Designing a minibinder against a viral peptidase

The target is the Peptidase C3 domain of the RNA1 polyprotein from Beet ringspot virus.

Target sequence: AYAKSQAGDGLLPAARFVCCYLSTGGGFVSAMQYKNKSVRMTRHQALRFQEGEQLTVIFSSTGESQLIRWHKYMMREEPGSEIVTWLAPSLPSLSPDLKDLFLEDKEVDLPNHFKTIGYVLRVDNTAFHYDLLDTYAAVDKTPLPLKGVVGNELYLHEIPEKITFHYESRNDDCGMIILCQIKGKMRVVGMLVAGKDKTSWADIMPPNTL

Starting binder sequence: MQELLEAFEEIARTSKSPYVRYIAKEAVKAVKAAEGLSPEAKRRFMAKSREIIKFLRENDDEDIRMN

Here is the predicted structure of the unmutated complex.
């Protein structure tokens, strides 16, 4: 991973531009812009936000921020998934140039092993940068239990399968998007949800249910 | 409230898991912030905190967690 100014960003995949960052006094979340004025993020991080709380949303594509209130009823969950979709009508629409990053329901056969590139947006006070992951990943069709603490409550969830890759993740790396080349194009296929030592796990991006 | 603070501080000092220490340190901050809660909210907060303390002690030797 690296912290970098904007120099050289034109050489990195366009996927970095879907990354966004949600900041509040109670915590912060790395996330991804999605279709239909929405953002995808991990379920355990989304549950840290309180109803009506005002979030600063920072968009990687423009570097601009926006104040948007969190409402839980605008969150959509997918069965068996740790990735949730938050609808917020005041969000900008995803650029048409970025729509090819997302698989349609009928395009998916994720290979069992693939070279991946991962991106996460980070912000430290007044600046942001991308952490880059370049490694090999494997699909593991066995369940992954997710255990931890969210706010002042125990969190217990289980996903039926996961992407495993060699990466020593940090506590705020959840939300890192994971890419795979499918039919000649780099596609977002997952989002980091857990890690231990030098191993990390991502949940597979759920189908579009908007 | 002092009982919770002492437990979380002990966990933050002694746990072998970086994740457990991190959660315990955040919990210390939450306990201090909870001093202003109503009596009913304090009781609920304390009950939940005791569950978290038990969880942290039972999982002290594991470092796999959500990030």
């Amino acid at each position: 991973a690296y912290a970098k100014s904007q120099a050289g960003d034109g050489l990195l995949p366009a996927a970095r531009f879907v990354c966004c960052y949600l900041s509040t006094g109670g915590g912060f979340v790395s996330a991804m812009q999605y279709k239909n004025k929405s953002v995808r993020m991990t379920r355990h991080q989304a549950l840290r936000f309180q109803e009506g709380e005002q979030l600063t949303v920072i968009f990687s594509s423009t570097g601009e921020s926006q104040l948007i209130r969190w409402h839980k009823y605008m969150m959509r969950e997918e069965p068996g998934s740790e990735i949730v979709t938050w609808l917020a009508p005041s969000l900008p629409s995803l650029s048409p140039d970025l729509k090819d990053l997302f698989l349609e329901d009928k395009e998916v056969d994720l290979p069992n092993h693939f070279k991946t590139i991962g991106y996460v947006l980070r912000v430290d006070n007044t600046a942001f940068h991308y952490d880059l992951l370049d490694t090999y990943a494997a699909v593991d069709k066995t369940p992954l239990p997710l255990k931890g603490v969210v706010g002042n409550e125990l969190y217990l969830h289980e996903i039926p399968e996961k992407i495993t890759f060699h990466y020593e993740s940090r506590n705020d790396d959840c939300g890192m998007i994971i890419l795979c080349q499918i039919k000649g194009k780099m596609r977002v296929v997952g989002m980091l949800v857990a890690g231990k030592d030098k191993t990390s796990w991502a949940d597979i991006m759920p189908p579009n249910t908007l | 409230m002092q009982e919770l603070l002492e437990a979380f501080e002990e966990i933050a000092r002694t746990s072998k898991s970086p994740y457990v220490r991190y959660i315990a340190k955040e919990a210390v901050k939450a306990v201090k912030a909870a001093e202003g809660l109503s009596p009913e909210a304090k009781r609920r907060f304390m009950a939940k905190s005791r569950e978290i303390i038990k969880f942290l002690r039972e999982n002290d030797d594991e470092d796999i967690r959500m990030n």

All structures and binding outcomes here are computed predictions, not measurements.

What happens when the binder takes leucine in place of Glu35, asparagine in place of Glu62 and tyrosine in place of Asn67?

Result: The variant ranks better than the start and becomes the incumbent, the design on which further replacements are made. In the binder's tail, Tyr67 still rests against target Arg170 and Asn171 but lacks the asparagine's hydrogen bonds. Position 62 gives up a salt bridge to target Lys196, and position 35, in helix 2, has no lasting contact. These contacts do not explain the gain, and no single replacement can be credited.

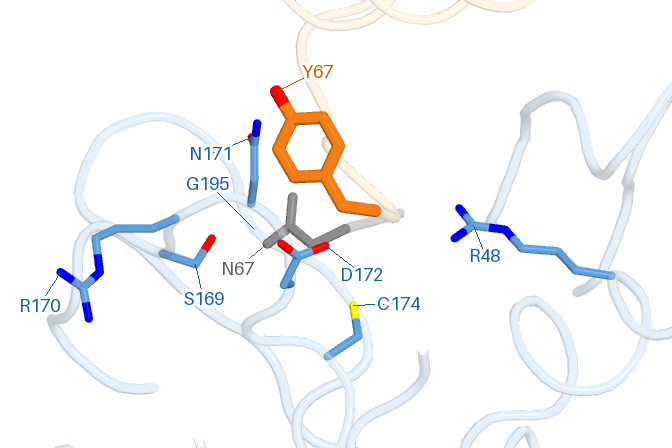
Tyrosine (new, orange) in place of Asn67 (old, gray), with target Ser169, Arg170 and Asn171 in blue. Dashes in these pictures mark polar contacts in a single prediction; the text counts only contacts that most of the models share.

How does the incumbent respond to alanine in place of Ser15, glutamine in place of Ala27 and threonine in place of Ile64?

Result: Computed binding is about level, so the incumbent stays. Gln27 reaches from helix 2 to hydrogen-bond with the backbone of target Gly151. In the tail, Thr64 keeps isoleucine's contact with target Trp201 but loses target Lys196. A gain and a loss may be cancelling.

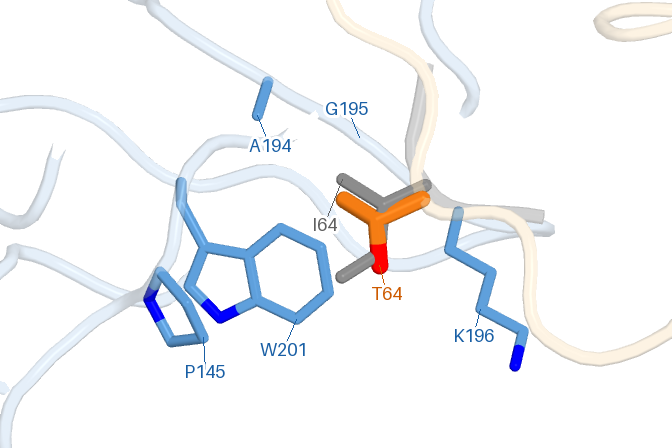
Threonine in place of Ile64, with target Lys196 and Trp201.

What about valine in place of Phe55 and tryptophan in place of Arg65?

Result: This variant ranks far worse and is dropped. On helix 3, Phe55 covers target Lys147, Gly148, Val149 and Leu154, while the smaller valine reaches only the last. In the tail, Trp65 keeps a backbone hydrogen bond to target Gly195 but loses arginine's bonds to target Ser169 and Asp197. Either loss could account for the fall.

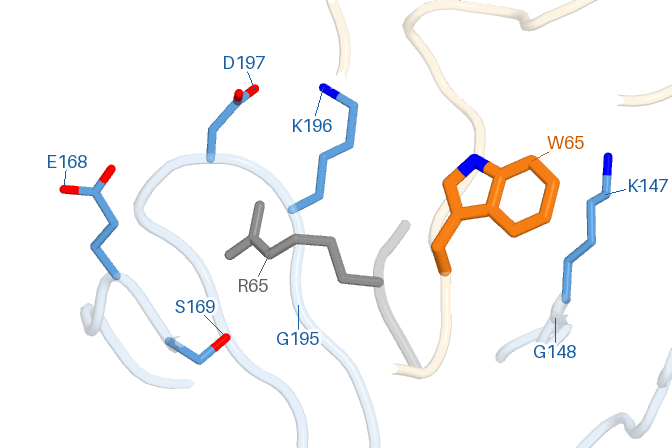
Tryptophan in place of Arg65, with target Ser169, Gly195 and Asp197.

Where does a variant land with isoleucine in place of Tyr22 and tryptophan in place of Leu56?

Result: It underperforms the incumbent in silico by a wide margin. Tyr22 in helix 2 only grazes target Arg48, as Leu56 in helix 3 does target Val149. The variant cannot be placed reliably on the target, so there are no new contacts to interpret. The altered bulk may disturb the binder's own helix packing.

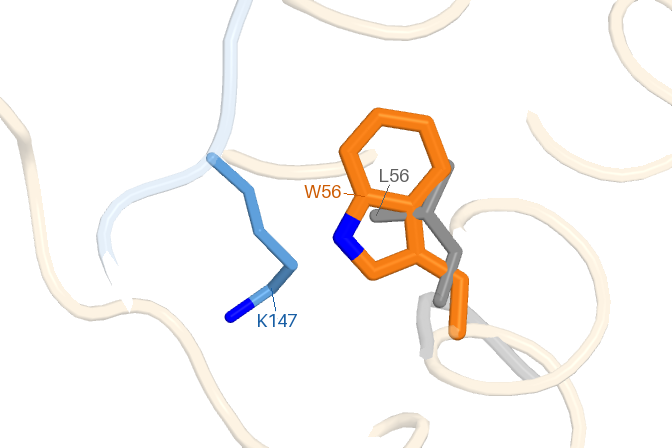
Tryptophan in place of Leu56, with the old binder overlaid on the new pose and target Lys147 drawn.

What comes of valine in place of Leu4 and arginine in place of Lys25?

Result: The ranking hardly moves, and neither is kept. These positions, in helices 1 and 2, make no steady contact with the target before or after. Both replacements preserve the side chain's character, which may be why they are tolerated.

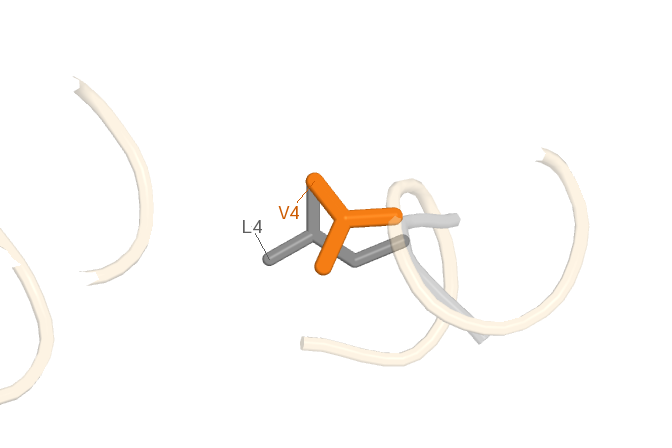
Valine in place of Leu4, with no target residue near enough to draw.

How does the binder fare with leucine in place of Ala30 and phenylalanine in place of Tyr67?

Result: Computed binding goes down, and the incumbent stands. Leu30 in helix 2 gains contact with target Gly151, and Phe67 touches more of the target than tyrosine does, including its Cys174, Leu192 and Ala194. However, binder Asp63, Ile64 and Arg65 each lose a contact. Seating the last residue differently may come at the expense of the rest of the tail.

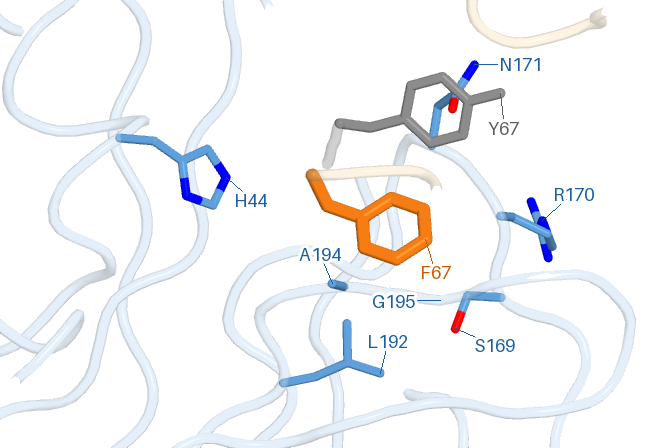
Phenylalanine in place of Tyr67, with target His44, Arg170 and Leu192.

What follows from asparagine in place of Phe45 and phenylalanine in place of Met66?

Result: The pair ranks worse than the incumbent. Phe45 in helix 3 lies against target Asn152, which the smaller asparagine scarcely reaches. In the tail, Phe66 retains methionine's contacts with target His44, Leu146, Gly148 and Tyr155 and adds others. The cost may be the lost packing at position 45, or a rigid ring fitting less comfortably than flexible methionine.

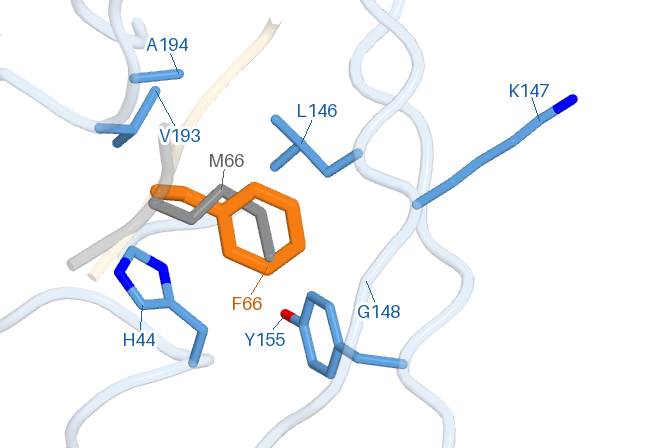
Phenylalanine in place of Met66, with target His44, Leu146 and Tyr155.

What if the binder has asparagine in place of Tyr19, leucine in place of Val28 and lysine in place of Ala47?

Result: It roughly ties with the incumbent, which is retained. Tyr19 in helix 2 leans on target Gly148, whereas Asn19 merely brushes target Lys147. Positions 28 and 47 have no settled contact in either form. The ring at position 19 therefore seems dispensable.

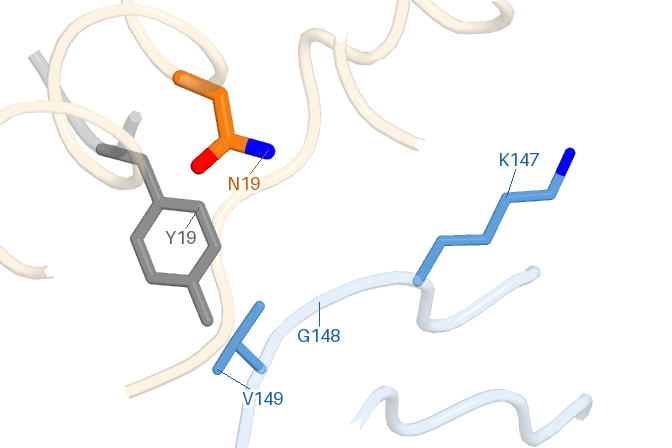
Asparagine in place of Tyr19, with target Lys147, Gly148 and Val149.

And with glutamine in place of Tyr19 and histidine in place of Arg65?

Result: The variant underperforms in silico and is set aside. Gln19 only skims the target. His65 keeps the backbone bond to target Gly195 and meets target Trp201, but loses the hydrogen bonds to target Ser169 and Asp197. The binder also shifts, and its Lys48 loses a salt bridge to target Glu153. Both variants lacking Arg65 fall back, suggesting that its long, hydrogen-donating side chain matters, though neither tests it alone.

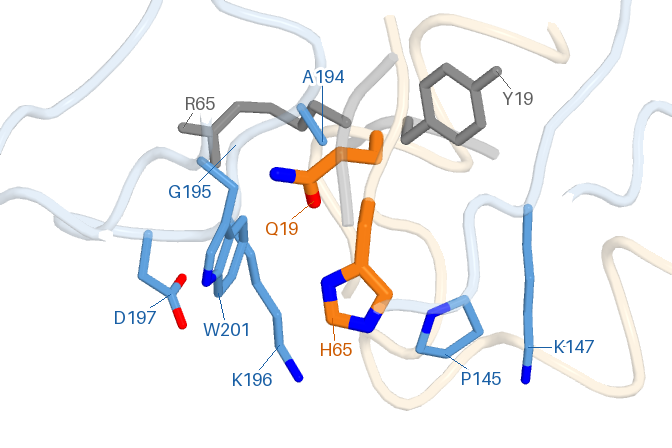
Histidine in place of Arg65 and glutamine in place of Tyr19, with target Gly195, Asp197 and Trp201.

What is the effect of glutamine in place of Ala27 and lysine in place of Glu51?

Result: Computed binding goes up, making this the new incumbent. Gln27 again hydrogen-bonds to the backbone of target Gly151, something alanine's methyl group cannot do. Position 51 in helix 3 only grazes target Leu154 with either charge. The new bond is the more visible explanation, but the charge reversal may contribute.

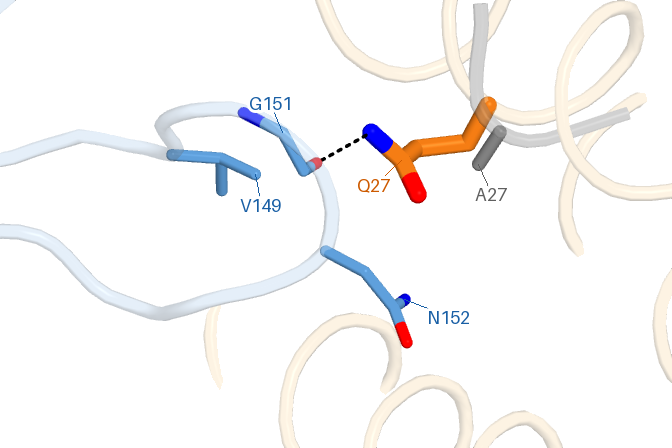
Glutamine in place of Ala27, with target Val149, Gly151 and Asn152.

On this background, what do alanine in place of Ser15 and threonine in place of Ile64 do?

Result: The variant ranks worse and is not kept. Loop position 15 still has no steady contact. Ile64 sits against target Trp201, while the smaller, more polar threonine loses that contact here, and binder Asp63 loses a salt bridge to target Lys196. This fits the idea that Gln27 offsets the same pair's cost in the earlier variant.

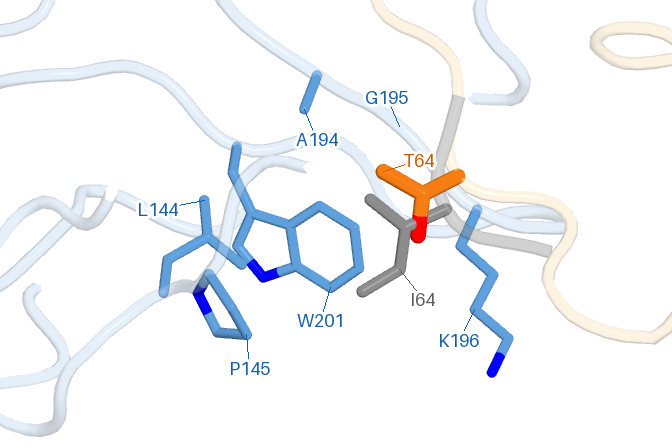
Threonine in place of Ile64, with target Ala194, Lys196 and Trp201.

How do leucine in place of Lys48 and glutamine in place of Phe55 compare with the incumbent?

Result: Computed binding goes down sharply. In the incumbent, these helix 3 residues supply a salt bridge to target Glu153 and aromatic packing around target Leu154. Leucine has no charge and glutamine no ring, so both interactions are probably lost, although the variant's placement is too uncertain to show it. Both variants lacking Phe55 fall steeply, each with another replacement alongside.

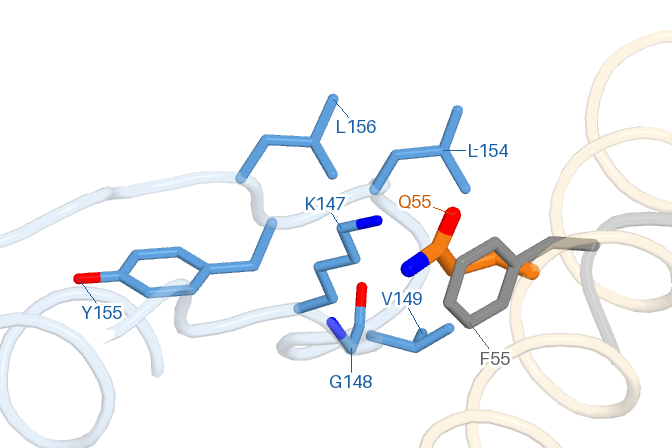
Glutamine in place of Phe55, with target Lys147, Val149 and Leu154.

What happens with valine in place of Leu4 and asparagine in place of Tyr19?

Result: This variant outperforms the incumbent in silico and takes its place. Neither new residue holds a contact with the target. Elsewhere, binder Gln27 gains a hydrogen bond to target Asn152 and binder Ile52 reaches target Leu154, while binder Phe55 loses some packing. Each replacement appears earlier in a variant that only ties, so context seems to matter, and the contacts give no clear reason.

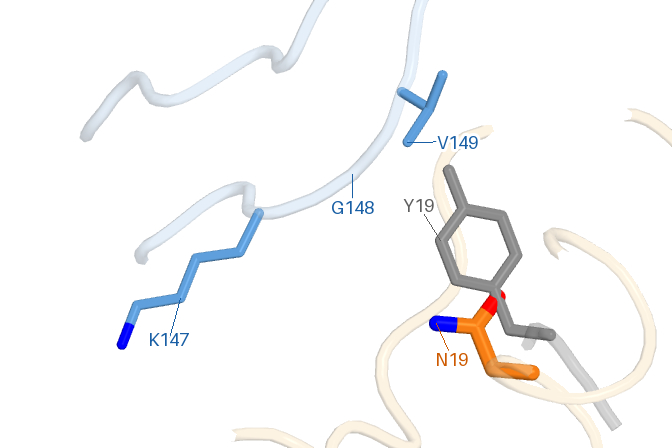
Asparagine in place of Tyr19, shown with target Lys147, Gly148 and Val149.

What about tyrosine in place of Asn62 and histidine in place of Tyr67?

Result: It ranks worse, leaving the incumbent unchanged. Tyr62 keeps asparagine's hydrogen bond to the backbone of target Lys147 and adds one to that of target Pro145. Tyr67 by now nestles among target Ser169, Arg170, Asn171, Leu192 and Ala194, and His67 makes additional hydrogen bonds in the same site. The contacts do not explain the decline.

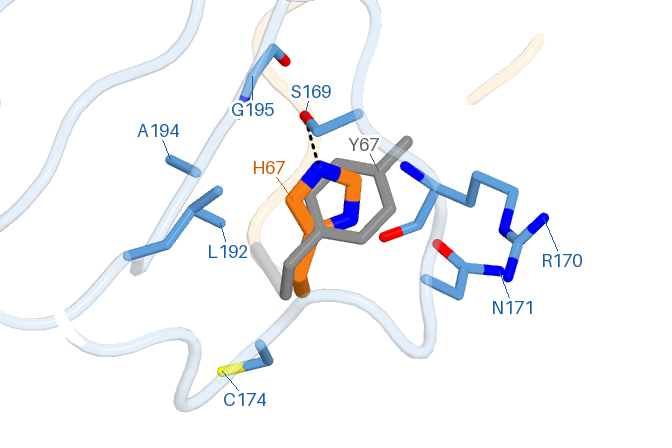
Histidine in place of Tyr67, with target Ser169, Asn171 and Leu192.

The best design overall carries Val4, Asn19, Gln27, Leu35, Lys51, Asn62 and Tyr67. It ranks far better than the start, and its interface is predicted with confidence.

Final binder sequence: MQEVLEAFEEIARTSKSPNVRYIAKEQVKAVKAALGLSPEAKRRFMAKSRKIIKFLRENDDNDIRMY

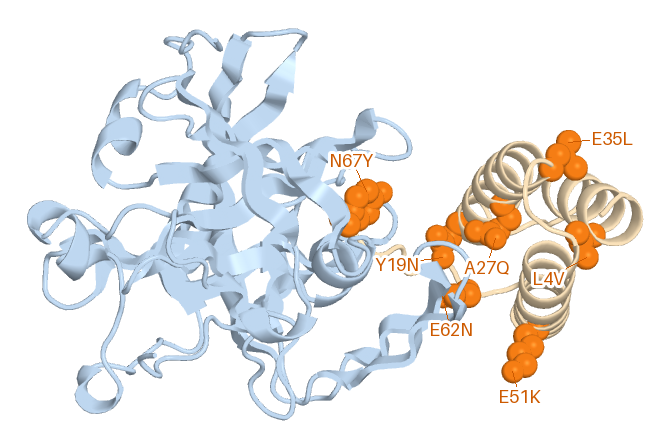
The whole final complex, with the target pale blue, the binder pale orange and side chains that differ from the start as orange spheres.

The predictions favor a binder that holds this target with both its helices and its tail. The helices meet the target stretch from Lys147 to Leu154, using aromatic Phe45 and Phe55, aliphatic Ile23 and Ile52, and a positive Lys48 facing target Glu153. Polar side chains complete this patch, with Gln27 bonding to target Gly151 and Asn152, and binder Ser49 also bonding to the latter.

In the tail, the predictions favor hydrophobic isoleucine at 64 against target Trp201, arginine at 65 with its backbone paired to target Gly195, flexible methionine at 66 beside target His44 and Tyr155, and tyrosine at 67 against target Arg170 and Asn171.

Because replacements come in groups, the cautions are inferences. The predictions most disfavor variants that remove the ring at 55 or combine isoleucine at 22 with tryptophan at 56. They also argue against losing Arg65, putting small polar residues at 45 or 64, and substituting other rings at 66 or 67 merely to add contacts.